Changing a minibinder against a DUF4440 domain-containing protein

The target is a DUF4440 domain-containing protein from Gammaproteobacteria.

Target sequence: MTDLLQHLRTLEAELHHPGVACSGERLAQLLHPQFHEVGRSGRRYDRDTVIAHLAQARGPTALAAQDYVLQALGPDCALLCYQSLHREGDGTQTALRASIWRRTPQGWQLFYHQGTAVPR

Starting binder: MSEEAEELKELAREILKFVEAEPKLSDSQKEFIERIIAEILRSKDVEEIAKKIRKIYDLLQLALNDR

Backbone model:
Amino acid sequence: MTDLLQHLRTLEAELHHPGVACSGERLAQLLHPQFHEVGRSGRRYDRDTVIAHLAQARGPTALAAQDYVLQALGPDCALLCYQSLHREGDGTQTALRASIWRRTPQGWQLFYHQGTAVPR
Amino acid sequence: MSEEAEELKELAREILKFVEAEPKLSDSQKEFIERIIAEILRSKDVEEIAKKIRKIYDLLQLALNDR
Repeated sequence: MTDLLQHLRTLEAELHHPGVACSGERLAQLLHPQFHEVGRSGRRYDRDTVIAHLAQARGPTALAAQDYVLQALGPDCALLCYQSLHREGDGTQTALRASIWRRTPQGWQLFYHQGTAVPR
Repeated sequence: MSEEAEELKELAREILKFVEAEPKLSDSQKEFIERIIAEILRSKDVEEIAKKIRKIYDLLQLALNDR
């Protein structure tokens, strides 16, 4: 559990710092072929859109992540939850994040991500 | 060219003005979206144009509000 938590935190963090840590090839390795996500607004984004965005973003984001909790859902499936802090305009926005990671022959791949905005 | 295609191209031109002025987008993000807009403006296929505009909206929403 602790070793897997640290491993998946590291992989999740690669996706928080695109353009510095992740090439387009690396992103294709990290995101499961069936990946999609739901953003804080409730909008759905397919895998190709997320890869295009992450490959084009440059420099560190204002996103900080904390309070990681891992729950194994099986030998090849884990739920990683955490809180993100993101600067927007004149305040800090908090979101609760859930990621489902799947272990495949190609390694651990992000299968699903959801951000939920925390009202202030 | 259909009336719908021309309306969508005018929308793409308005999006271009927004993208060029948006400080939260990186130069790379602007260039990527601008290439998609160029494809829209030279296309005659209304279905292709609509799909590309939807992709631009998703990219902008993800960059500015959701990631």

All structures here were modelled, and computation, not experiment, decided whether each change strengthened, weakened or maintained binding.

Round 1 changed the binder's glutamine 61 to leucine, in helix 3, and the predicted effect was neutral. Gln61 had rested against target Arg43 and Tyr45, while leucine kept only Arg43. Nearby contacts shifted both ways, including a new backbone hydrogen bond from binder Asp66 to target Arg40. The starting design remained the template.

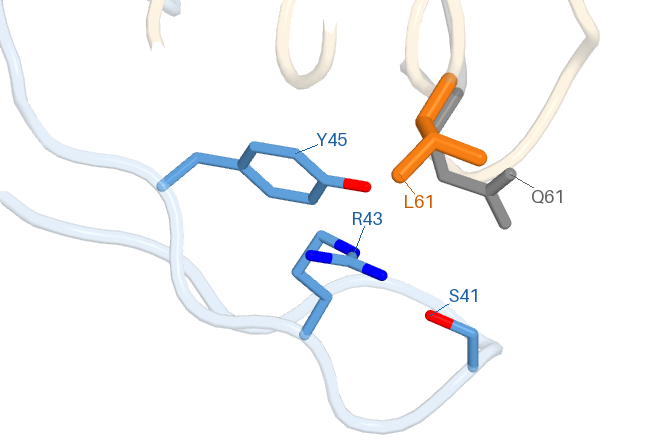
Glutamine 61 to leucine near target Ser41, Arg43 and Tyr45, with the old side chain gray, the new one orange and target residues blue. Only one of the repeated predictions is pictured each time, with dashes for its possible hydrogen bonds; some don't hold up in repeat predictions, and the text doesn't count them.

Round 2 took leucine 59 to arginine, also in helix 3, and the modelled interface deteriorated sharply. Leu59 had sat against Thr49, Ala52 and His53 on a target helix. With arginine, the binder could not be placed reliably. A long, charged side chain probably suits this compact patch poorly, and leucine stayed.

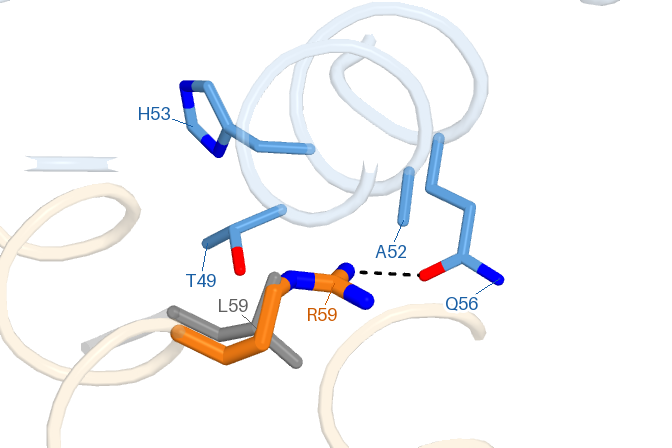
Leucine 59 to arginine, with target Thr49, Ala52, His53 and Gln56.

In round 3, changing glutamine 29 to methionine in helix 2 was predicted to strengthen binding. Glutamine had touched target Gln56 and Ala57, whereas methionine lay against His53 and Gln56. Its flexible, nonpolar chain may cover the histidine ring well. This design became the template.

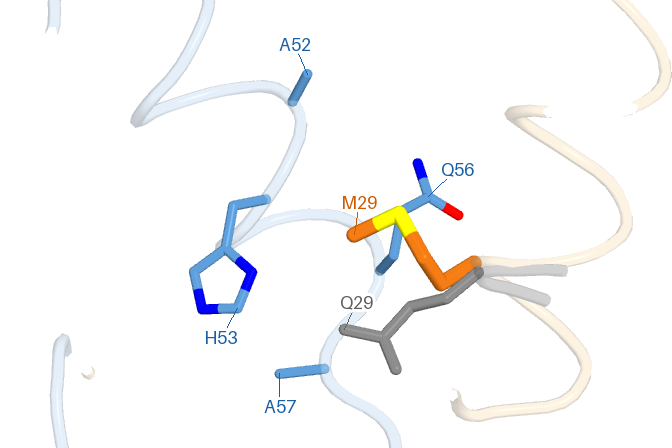
Glutamine 29 to methionine, with target Ala52, His53, Gln56 and Ala57.

Next door, round 4 changed serine 28 to methionine, and the modelled interaction got weaker. In the template, Ser28 touched and hydrogen-bonded to target Gln56. Methionine leaned on Arg58 instead, which apparently did not make up for the missing bond. Serine was kept.

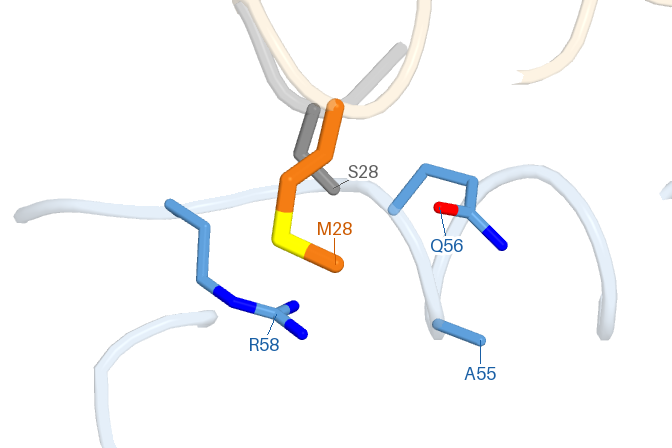
Serine 28 to methionine, with target Ala55, Gln56 and Arg58.

Round 5 revisited glutamine 61 to leucine, now with Met29 present, and the predicted effect was negative. Both side chains touched target Arg43 and Tyr45, so the contacts do not explain the decline. The template kept glutamine.

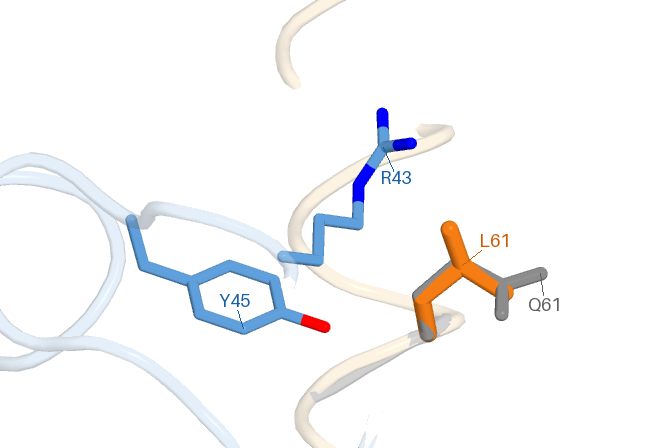
Glutamine 61 to leucine, with target Arg43 and Tyr45.

Round 6 combined serine 28 to tyrosine with aspartate 66 to tyrosine. The predicted effect was strongly negative, and no dependable binding pose emerged. Ser28 had bonded to target Gln56. Asp66, in the binder's tail, had nestled against target Gly39, Ser41 and Tyr45, hydrogen-bonding to the Arg40 and Ser41 backbone and the Ser41 and Tyr45 side chains. Bulky rings could disrupt either site, so neither can be blamed alone. Both were discarded.

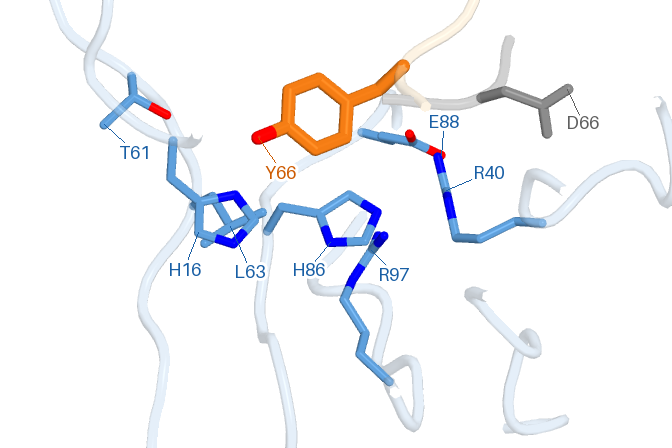
Aspartate 66 to tyrosine, with target His16, Arg40, Thr61, Leu63, His86, Glu88 and Arg97.

Round 7 paired methionine 29 to glycine with phenylalanine 32 to tryptophan, both in helix 2, and the modelled interaction became much weaker. Glycine gave up target His53 and only grazed Gln56. Tryptophan kept phenylalanine's contact with Ala52 but lost Gln56, and binder Ser28 lost its bond there too. New contacts, including a salt bridge from binder Lys55 to target Asp46, did not compensate. Uncovering the target helix is a plausible cause, though the changes were not separated. Neither was kept.

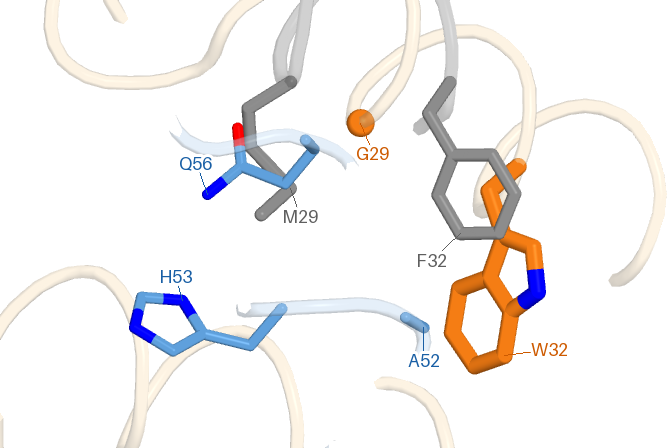
Methionine 29 to glycine and phenylalanine 32 to tryptophan, with target Ala52, His53 and Gln56.

With phenylalanine 32 to histidine and arginine 67 to glycine in round 8, predicted binding held about steady. Histidine retained target Gln56 but not Ala52. The terminal Arg67 had touched target His53 and formed a salt bridge with Glu37, but also sat near the like-charged Arg97. Glycine merely brushed the target. Relief from repulsion may have offset the lost contacts, and the template stood.

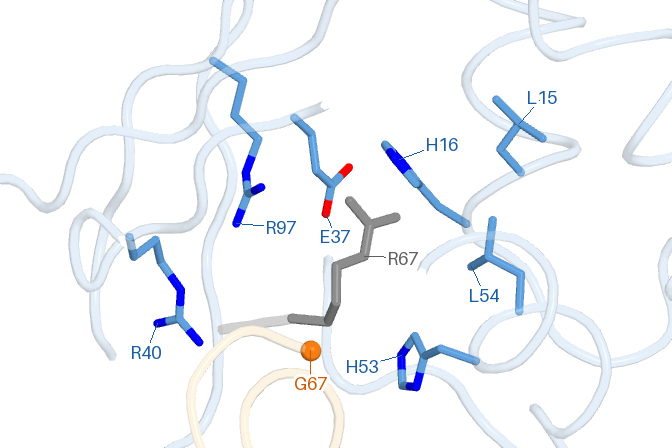
Arginine 67 to glycine, with target Leu15, His16, Glu37, Arg40, His53, Leu54 and Arg97.

Round 9 changed serine 26 to glutamine and phenylalanine 32 to tyrosine, and the modelled interface improved. From the loop before helix 2, Ser26 had bonded to the backbone of target Gln56. The longer glutamine reached Arg58, lying against it and bonding to its backbone, while binder Ser28 switched its bond to the Gln56 backbone. Tyrosine kept the contacts with Ala52 and Gln56. The extra reach may have helped, but the credit belongs to the pair, and both entered the template.

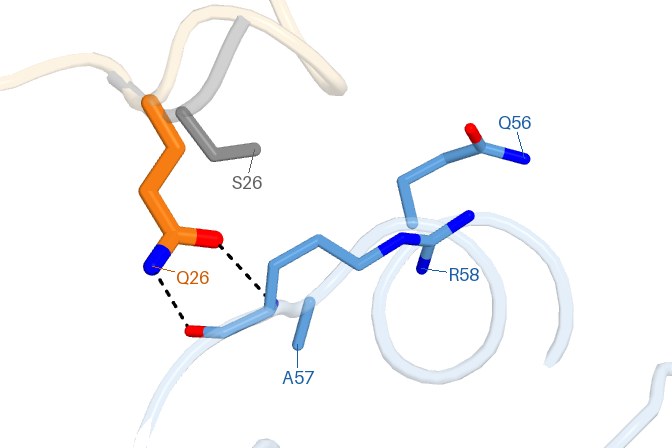
Serine 26 to glutamine, with target Gln56, Ala57 and Arg58.

Round 10, asparagine 65 to glutamate at the end of helix 3, left predicted binding essentially unchanged. Both residues only skimmed target Arg40, and the new negative charge formed no salt bridge. Asparagine stayed.

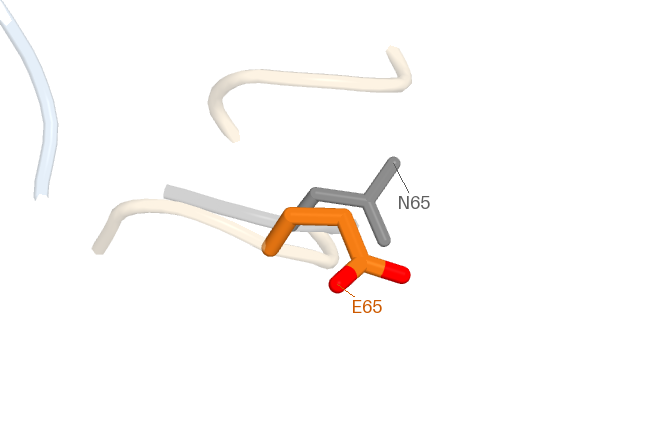
Asparagine 65 to glutamate, with no target residue close enough to draw.

In round 11, glutamine 26 to phenylalanine together with leucine 59 to isoleucine was predicted to weaken binding greatly. The model no longer settled on a trustworthy complex. Phenylalanine's ring cannot reproduce glutamine's hydrogen bond to the target Arg58 backbone, and isoleucine, branching closer to its own backbone, may fit Ala52 and His53 less well than leucine. Either could be responsible, and both were dropped.

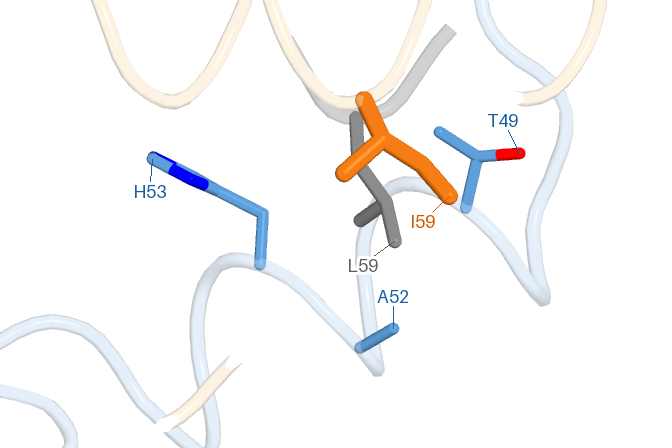
Leucine 59 to isoleucine, with target Thr49, Ala52 and His53.

Round 12 changed arginine 67 to serine, with a positive predicted effect. In this template, arginine had only rested on target His53. With serine, the residue hydrogen-bonded through its backbone to Arg40. A small, uncharged residue may let the tail settle against that loop, although glycine had brought no net gain alongside His32. Ser67 joined the template.

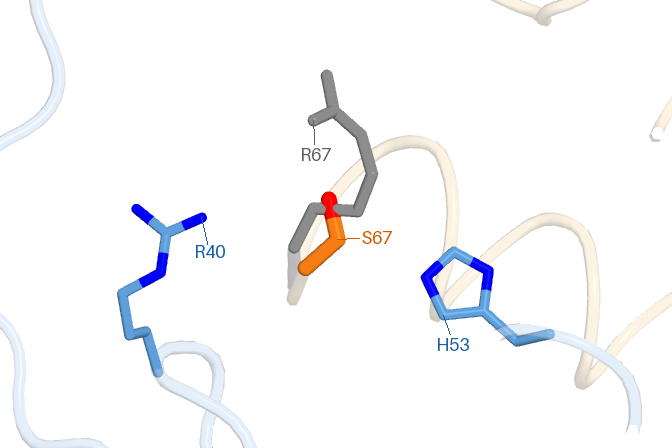
Arginine 67 to serine, with target Arg40 and His53.

Changing glutamate 20 to arginine in round 13 made little predicted difference. Neither side chain at this helix 1 position made lasting contact with the target, which probably explains why reversing the charge was tolerated. Glutamate remained.

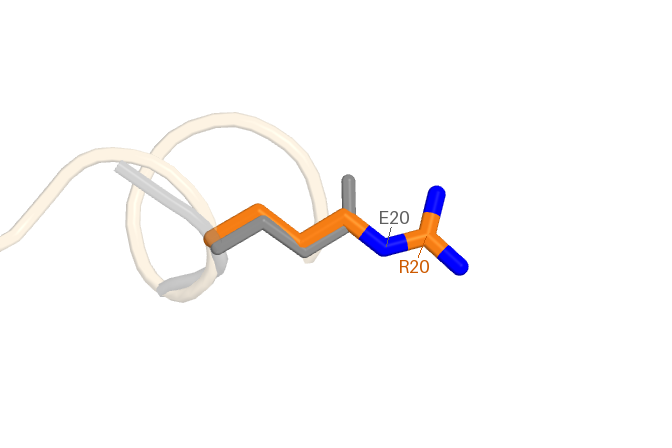
Glutamate 20 to arginine, with no target residue close enough to draw.

Round 14 took aspartate 66 to histidine, and the modelled interface deteriorated severely. Aspartate's hydrogen-bond network with target Arg40, Ser41 and Tyr45 shrank to a backbone bond with Arg40, and its snug fit against Gly39, Ser41 and Tyr45 disappeared. A compact carboxylate can accept bonds from backbone amides and hydroxyls together, which a ring presumably could not do here. This also fits round 6. Aspartate stayed.

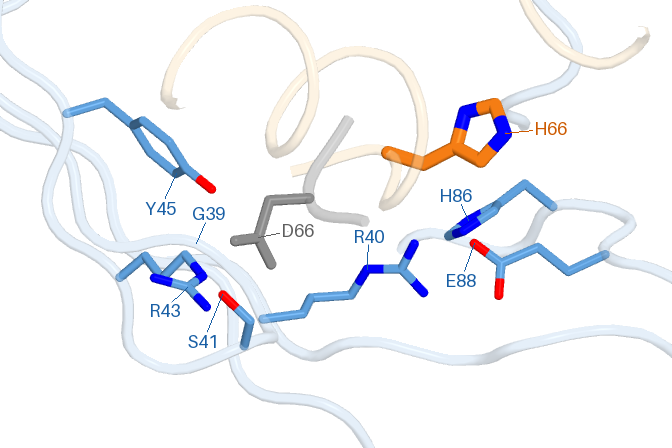
Aspartate 66 to histidine, with target Gly39, Arg40, Ser41, Arg43, Tyr45, His86 and Glu88.

Round 15 changed lysine 55 to arginine in helix 3, and the modelled interaction was about as strong as before. Lysine had no stable partner on the target, and arginine only brushed Asp48 and Ala52, apparently too lightly to matter. The template was unchanged.

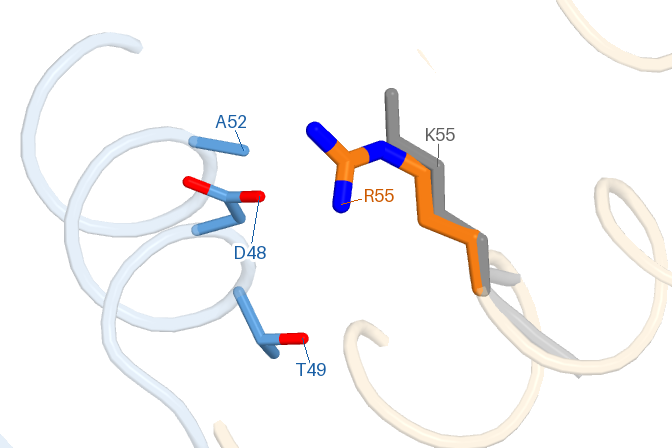
Lysine 55 to arginine, with target Asp48, Thr49 and Ala52.

Round 16 combined lysine 55 to arginine with isoleucine 15 to leucine in helix 1, and the predicted effect was neutral. Position 15 made no persistent target contact with either residue. Arg55 now lay against target Asp48 and hydrogen-bonded to Thr49, a reminder that added contacts need not improve a prediction. Neither change was adopted.

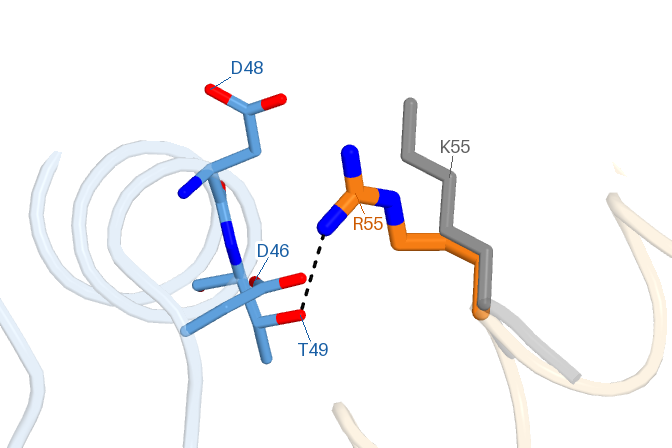
Lysine 55 to arginine, with target Asp46, Asp48 and Thr49.

The best design was the template from round 12, carrying Gln26, Met29, Tyr32 and Ser67. Its interface was modelled with confidence, and it was predicted to bind far more strongly than the start.

Final binder: MSEEAEELKELAREILKFVEAEPKLQDSMKEYIERIIAEILRSKDVEEIAKKIRKIYDLLQLALNDS

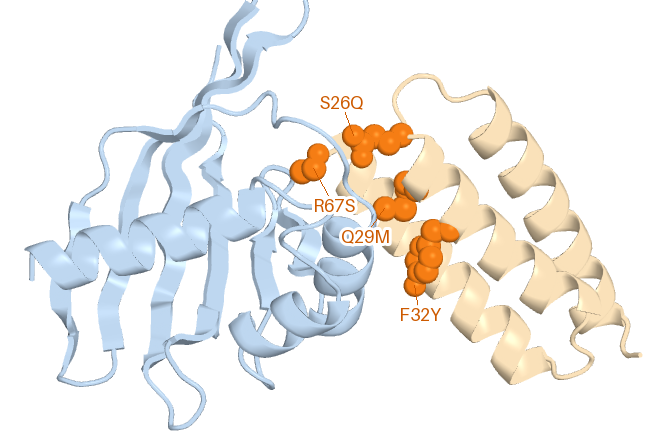
The whole final complex, with the target pale blue, the binder pale orange and side chains that differ from the start as orange spheres.

For this target, the predictions favor a compact carboxylate at binder position 66, bonding to target Arg40, Ser41 and Tyr45, followed by a small serine at 67. They favor nonpolar cover over the target helix from Thr49 to Gln56, supplied by binder Met29, Leu59 and Leu62, with an aromatic ring such as tyrosine at 32. Binder Gln26 and Ser28 provide hydrogen bonds to the target backbone at Arg58 and Gln56. Binder Asp58, never varied, forms a salt bridge with target Arg43, while Gln61 lies against Arg43 and Tyr45.

The predictions argue against rings at 66, arginine at 59, methionine at 28 and leucine at 61. They also disfavor Gly29 with Trp32 and Phe26 with Ile59, though only as pairs. The changes tried at 15, 20, 55 and 65 offered no clear predicted benefit.